Mutating a minibinder against a glyoxalase family protein

The target is a glyoxalase family protein from Pararhodospirillum photometricum.

Target sequence: MPMDHGHFCWNELLTWDIDAAKAFYATLYGWTYDASGRDDGYWIAWNNGQPAAGLFQMTPERFAGVPAHWFAYIADQDVDASLARLVAQGGTVVRESFVVGDMRMAIVRDAGGAFFGLCQKLGDEA

Starting binder sequence: SSGFFSMSSKQREAMYALMLLSSQPNGFKDPEVIEEFLKKRFGEKAVELFKKLAKENGGKDLQKTAFAAIEKYLASQ

Here is the predicted structure of the unmutated complex.
Amino acid sequence: MPMDHGHFCWNELLTWDIDAAKAFYATLYGWTYDASGRDDGYWIAWNNGQPAAGLFQMTPERFAGVPAHWFAYIADQDVDASLARLVAQGGTVVRESFVVGDMRMAIVRDAGGAFFGLCQKLGDEA
Amino acid sequence: SSGFFSMSSKQREAMYALMLLSSQPNGFKDPEVIEEFLKKRFGEKAVELFKKLAKENGGKDLQKTAFAAIEKYLASQ
């Protein structure tokens, strides 16, 4: 999937009741679901044959006090360069650059404290 | 497939836990804050892992040490 720099590219829901959330968005938008191929703790929502969002079930022990919320990722052409600039602009790095599959990611806060992820598609070796 | 689909539920849990720790006052700076967070949300085995890794690391880079402890604990579950 192409990822345009500076645009949102993925969103995932952290929820206390994943069955209720699945039913809610199925009714409202016609989403359908499958489990990720890794385990049953993360679901992929589909709309009109395209991936729409991820859904994650929070557990009480680990997440006590956390309201249900959406977590967003922004596409970025050079995550490491953006992390340096982000800090200069009042942001903070929560998790430094790491690679998962074909993606380089980082977790940050903006200058106002909002969490989001940076994502860079790794394609070419040049 | 997309890297978003490559991250396991446990890897996401570790990532979100690190975000929660970062919201604690001195959450990346004070080992006692980290230990209380880990005890409350993961239990004594995670605290033991953090203490072991922190000792091996000479107390440096507590943020990475906390994350490593969370990941190792979750992988053992």

All structures and binding outcomes here are computational predictions, not assay results.

Step 1. The starting binder is the reference, the best design so far. What do S2D in its opening loop and E13D and Y16R in helix 1 do?
Prediction: Binding is far weaker, with no reliable pose. In the reference, binder Ser2 only grazes the target, Glu13 forms a salt bridge with target Arg62, and Tyr16 rests against target Leu14 and Phe63. Putting charged arginine on that hydrophobic patch is a plausible cause, but the mutations are not separated.

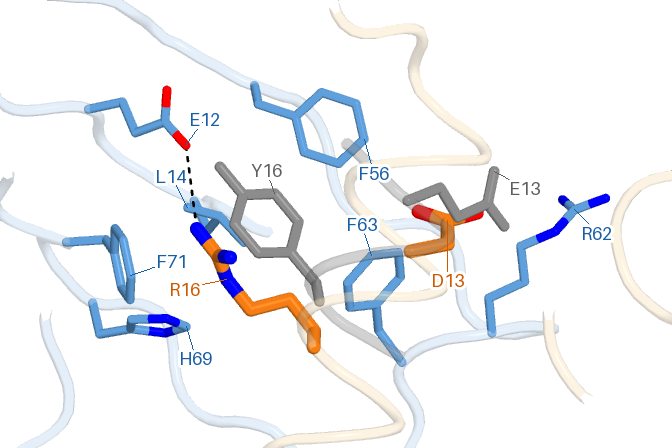
Y16R and E13D near target Leu14, Arg62 and Phe63, with old side chains gray, new ones orange and target residues blue. Here and below, any dashes link polar atoms that lie close in one sampled model; the text goes by what most predictions agree on, which may be fewer bonds.

Step 2. How does the binder fare with F4L in the opening loop, M15R and L20I in helix 1, and F42H in helix 2?
Prediction: Affinity decreases sharply, and no dependable complex emerges. Binder Phe4 sits among target Trp10, Tyr73, Met103 and Met105, while Met15 contacts target Phe71 and Ile107. Losing the ring or burying a charge could each be costly, though the other two mutations may contribute.

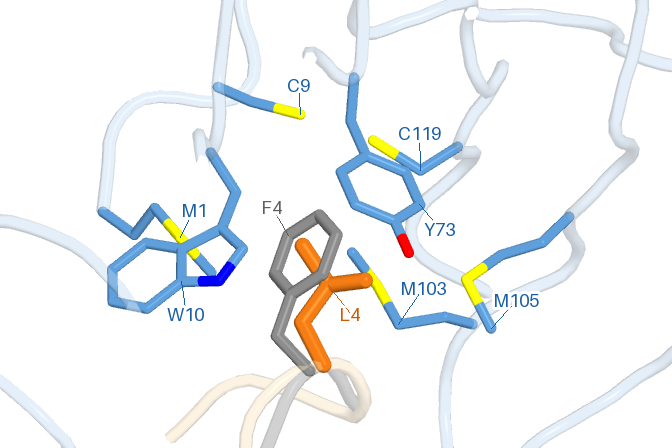
F4L among target Trp10, Tyr73, Met103 and Met105.

Step 3. What follows from F67L in helix 4?
Prediction: Affinity increases, and this design becomes the reference. Leucine lies against target Arg95 as phenylalanine did, and binder Glu71 gains a salt bridge to that arginine. The smaller side chain may let the charges approach.

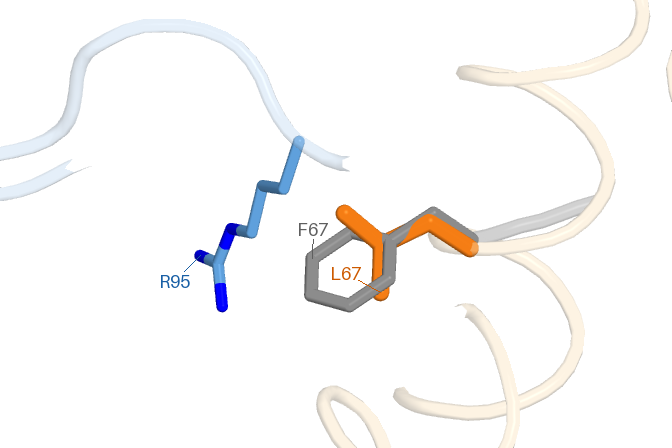
F67L beside target Arg95.

Step 4. What does F42N in helix 2 do?
Prediction: Binding is about the same, so the reference stays. Both side chains merely brush target Arg62. Binder Arg41 loses a hydrogen bond to the backbone of target Ala64 and nears the like-charged Arg62, and binder Met7 leaves target Met105, all at little apparent cost.

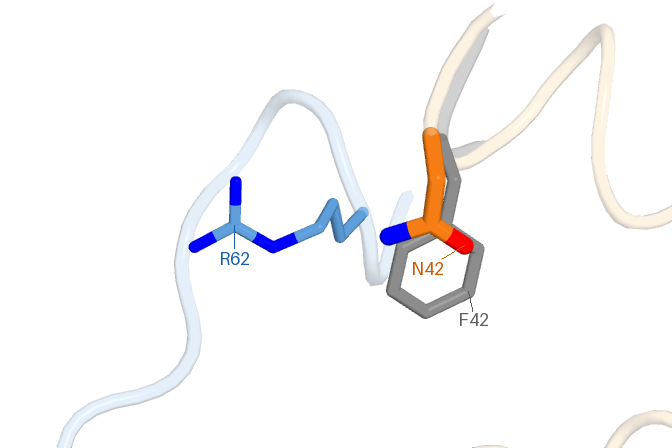
F42N beside target Arg62.

Step 5. What happens with M19Q, L20A and S23G in helix 1, plus F28Y in the following loop?
Prediction: Binding is much weaker, and the pose is uncertain. In the reference, binder Met19 contacts target Phe71, Ile107 and Phe115, Leu20 meets target Val66, and Phe28 meets target Val94. The set probably erodes hydrophobic packing, and glycine may loosen the helix.

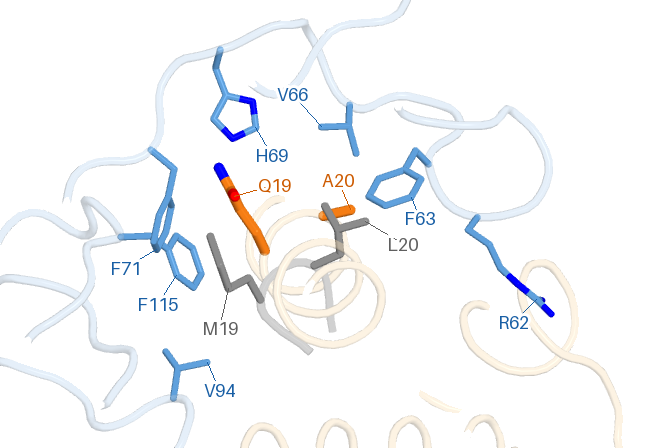
M19Q and L20A near target Val66, Phe71 and Phe115.

Step 6. How does M19V in helix 1 affect binding?
Prediction: Binding is stronger, and the mutation joins the reference. Valine keeps the contact with target Phe115 but gives up Phe71 and Ile107, while binder Tyr16 gains a hydrogen bond to target Tyr73. A compact hydrophobic residue may let the helix settle more favorably.

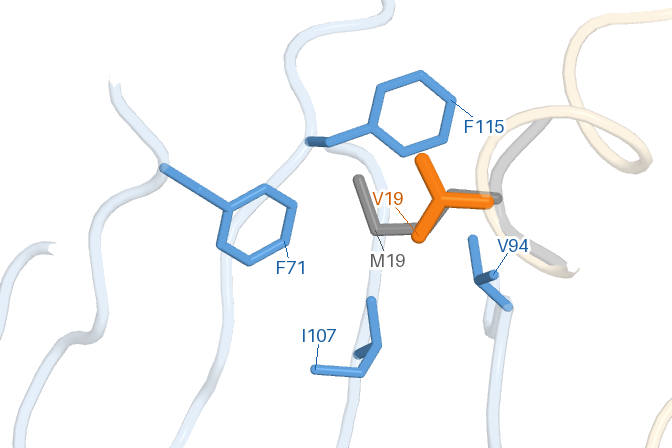
M19V near target Phe71, Ile107 and Phe115.

Step 7. What comes of S1W in the opening loop, S9H and Y16M in helix 1, and R41M in helix 2?
Prediction: Affinity decreases greatly. Binder Met16 still touches target Leu14 and Phe63 but lacks the tyrosine's hydrogen bonds to target Glu12 and Tyr73. Binder His9 trades target Asp39 for Asp40, and Met41 loses the hydrogen bonds to the backbone of target Arg62 and Ala64. These polar losses may add up, but none is isolated.

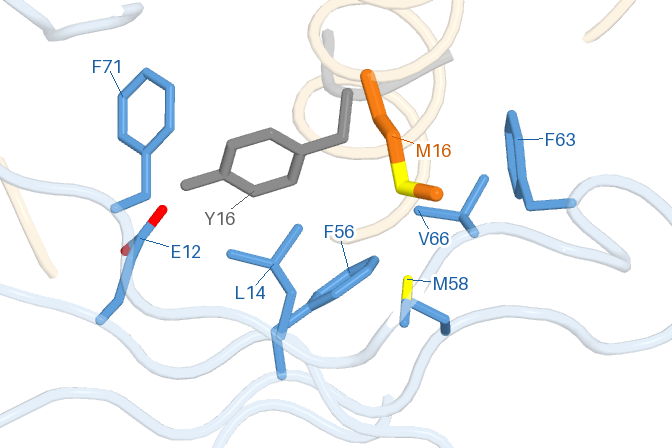
Y16M among target Glu12, Leu14, Phe56 and Phe63.

Step 8. What is the effect of S6K in the opening loop, E13D in helix 1 and I70M in helix 4?
Prediction: Affinity increases, and all three are carried forward. Binder Asp13 preserves the hydrogen bond to target Thr59 and the salt bridge with target Arg62. Binder position 6 remains peripheral, and position 70 has no lasting contact, so the contacts do not explain the gain. Aspartate's fit here suggests that E13D was not the main problem in step 1.

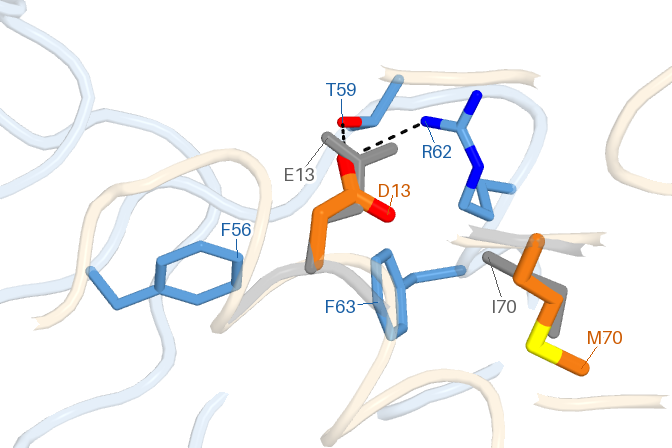
E13D and I70M, with target Phe56, Thr59, Arg62 and Phe63.

Step 9. Where do R12Y and Y16L in helix 1, with L67Y in helix 4, lead?
Prediction: Binding is far weaker, without a trustworthy pose. Binder Arg12 and Tyr16 both form polar contacts with target Glu12 in the reference, and the replacements remove the charge of one and the hydroxyl of the other. The role of L67Y, beside target Arg95, is unresolved.

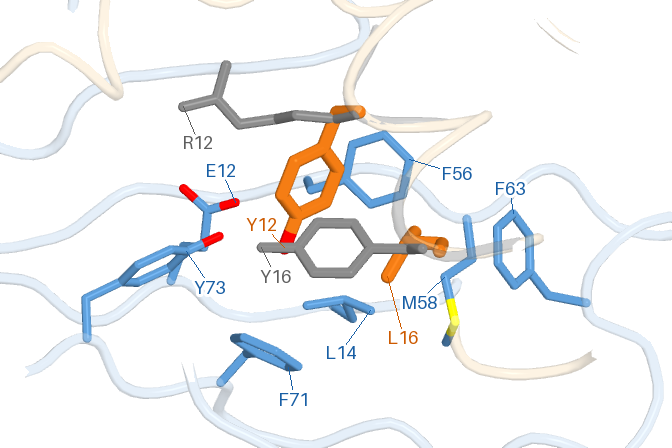
Y16L and R12Y laid onto the reference pose, near target Glu12, Phe56 and Tyr73.

Step 10. What does R12Y do alone?
Prediction: Affinity decreases steeply. Tyrosine hydrogen-bonds to target Glu12, but the salt bridge and the hydrogen bond to target Tyr42 disappear. Binder Asp13 also loses its bond to target Thr59, and Tyr16 leaves target Phe56. Arginine's charge and reach appear to organize this region.

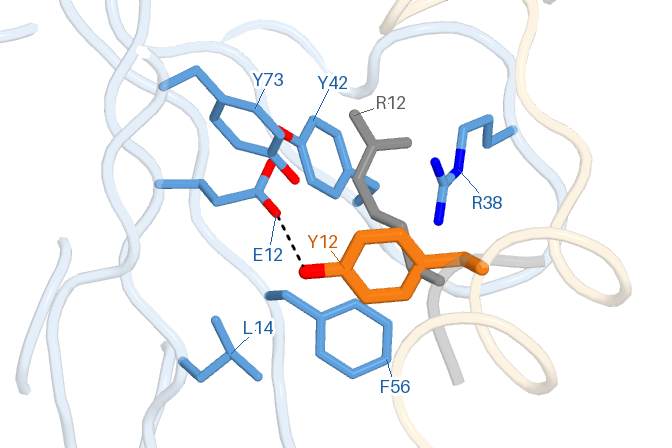
R12Y near target Glu12, Tyr42 and Phe56.

Step 11. How do F5P in the opening loop and V19A and S22P in helix 1 play out?
Prediction: Binding is much weaker, and the binder cannot be placed with confidence. Binder Phe5 lies against target Trp10, Ile44 and Pro51, with a backbone hydrogen bond to target Ser36. Proline lacks both the aromatic ring and a backbone NH, and at position 22 may distort the helix beside target Val94. Alanine may also fall short of target Phe115.

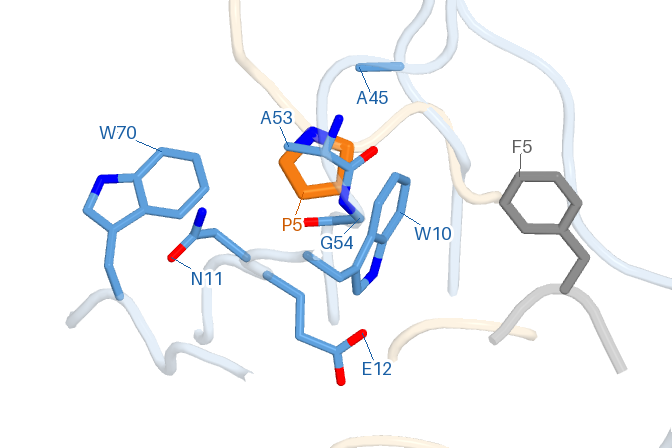
F5P laid onto the reference pose, near target Trp10, Asn11 and Ala45.

Step 12. What results from K55E in helix 3?
Prediction: Affinity is essentially unchanged, and the reference keeps lysine. Neither residue makes steady contact with the target, which probably explains why reversing the charge matters so little.

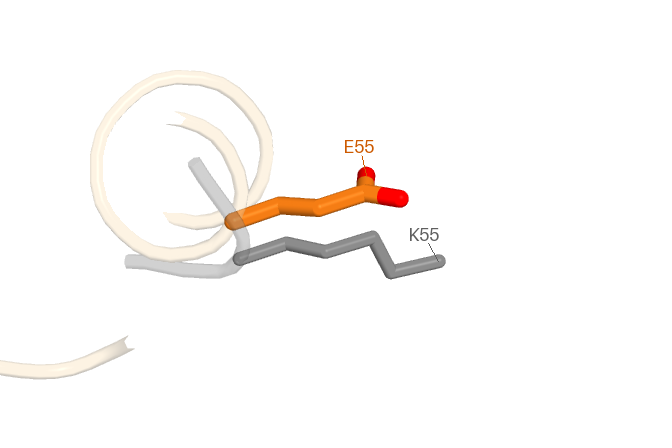
K55E, with no target residue close enough to draw.

Step 13. How does binding respond to D13Y in helix 1?
Prediction: A large decrease in affinity follows. Tyrosine packs against target Phe56, Thr59 and Phe63 but forfeits the salt bridge with Arg62 and the hydrogen bond to Thr59. Aromatic packing seems a poor substitute for the carboxylate that glutamate and aspartate both supply.

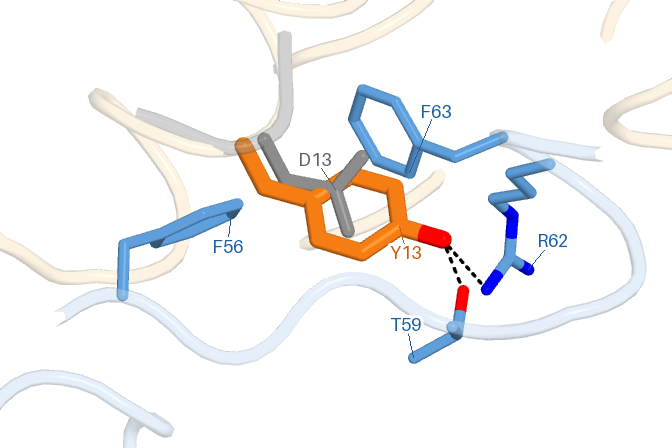
D13Y among target Phe56, Thr59, Arg62 and Phe63.

Step 14. What about S9G in helix 1, F42L in helix 2 and L67Y in helix 4?
Prediction: Binding is far weaker, with no credible pose. Glycine removes the hydroxyl of binder Ser9, which hydrogen-bonds to target Asp39, and tyrosine adds bulk beside target Arg95. Since binder position 42 tolerated asparagine earlier, these two are likelier causes, though neither is tested alone.

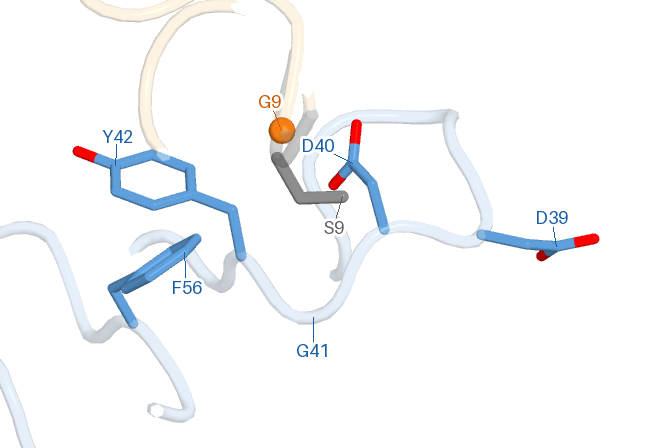
S9G near target Asp39, Asp40 and Gly41.

Step 15. What does F4Y in the opening loop do?
Prediction: Affinity decreases, so phenylalanine stays. Tyrosine retains contact with target Trp10, Met103 and Met105 but loses Met1, Cys9, Tyr73 and Cys119. The added hydroxyl probably keeps the ring from seating fully in this largely hydrophobic pocket.

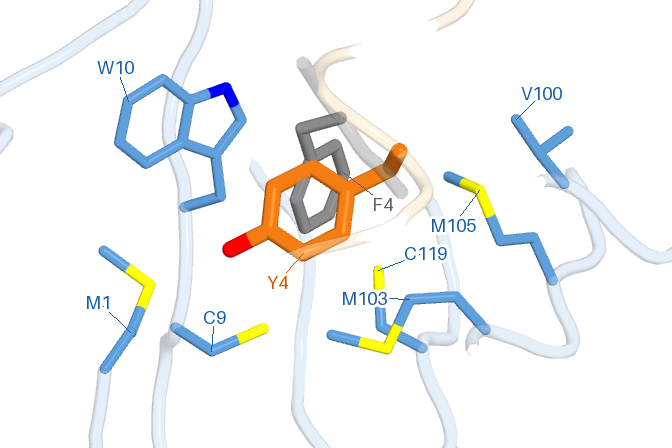
F4Y among target Cys9, Trp10, Met103, Met105 and Cys119.

Step 16. What is the outcome of E71D in helix 4?
Prediction: Binding is about as strong as before, and glutamate is kept. The shorter aspartate loses the salt bridge with target Arg95. That bridge therefore seems to contribute little, which casts doubt on it as the explanation for step 3.

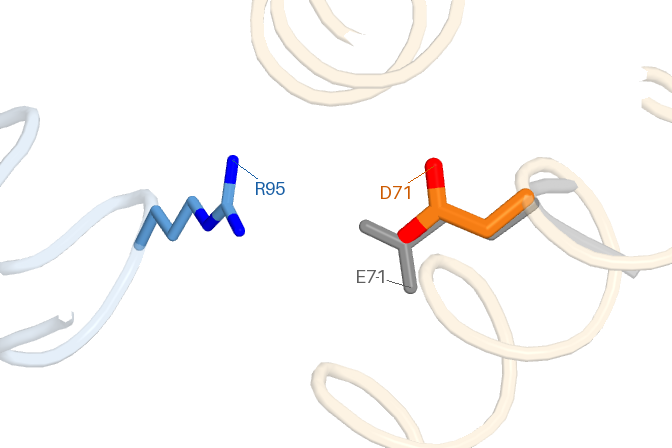
E71D near target Arg95.

Step 17. What happens with A17S, L20V and S23K in helix 1, plus D61N in the loop before helix 4?
Prediction: Binding is stronger, and all four enter the reference. Binder Lys23 packs against target Phe115, Asn61 gains a hydrogen bond to target Glu96, and Met15 reaches target Arg95. Binder Val20 keeps target Phe63 and Val66, while Ser17 only skims target Arg62 and Lys64 loses its salt bridge with target Glu96. The new contacts may outweigh the losses, but no single mutation can be credited.

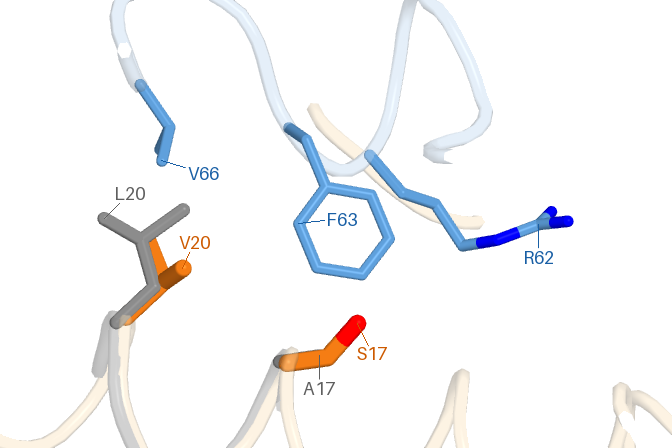
L20V and A17S near target Arg62, Phe63 and Val66.

The best design comes from step 17 and is predicted to bind far more strongly than the starting binder. It carries S6K, E13D, A17S, M19V, L20V, S23K, D61N, F67L and I70M.

Final binder sequence: SSGFFKMSSKQRDAMYSLVVLSKQPNGFKDPEVIEEFLKKRFGEKAVELFKKLAKENGGKNLQKTALAAMEKYLASQ

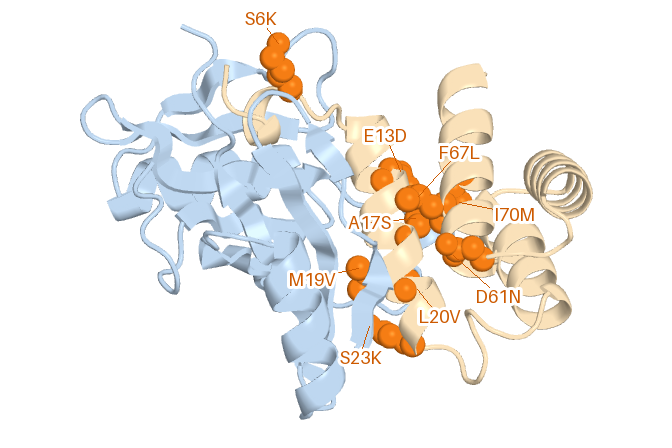
The final complex, with the target pale blue, the binder pale orange and side chains that differ from the start as orange spheres.

The predictions favor an interface carried by the binder's opening loop and helix 1. Position 4 prefers phenylalanine in the pocket around target Trp10 and Met105. Position 12 wants arginine for target Glu12 and Tyr42, and position 13 an acidic side chain for target Arg62 and Thr59. Compact hydrophobic residues suit position 19, valine against target Phe115, and position 67, leucine against target Arg95.

Binder Tyr16, which combines ring packing with hydrogen bonds to target Glu12 and Tyr73, also looks worth keeping, as do Phe5, Ser9, Met15 and Arg41, although these were changed only in groups. Binder positions 42, 55 and 71 tolerate the single mutations tried. The predictions argue against tyrosine at binder positions 4, 12 and 13 and, less certainly, against charge at 15 or 16 and glycine or proline in helix 1.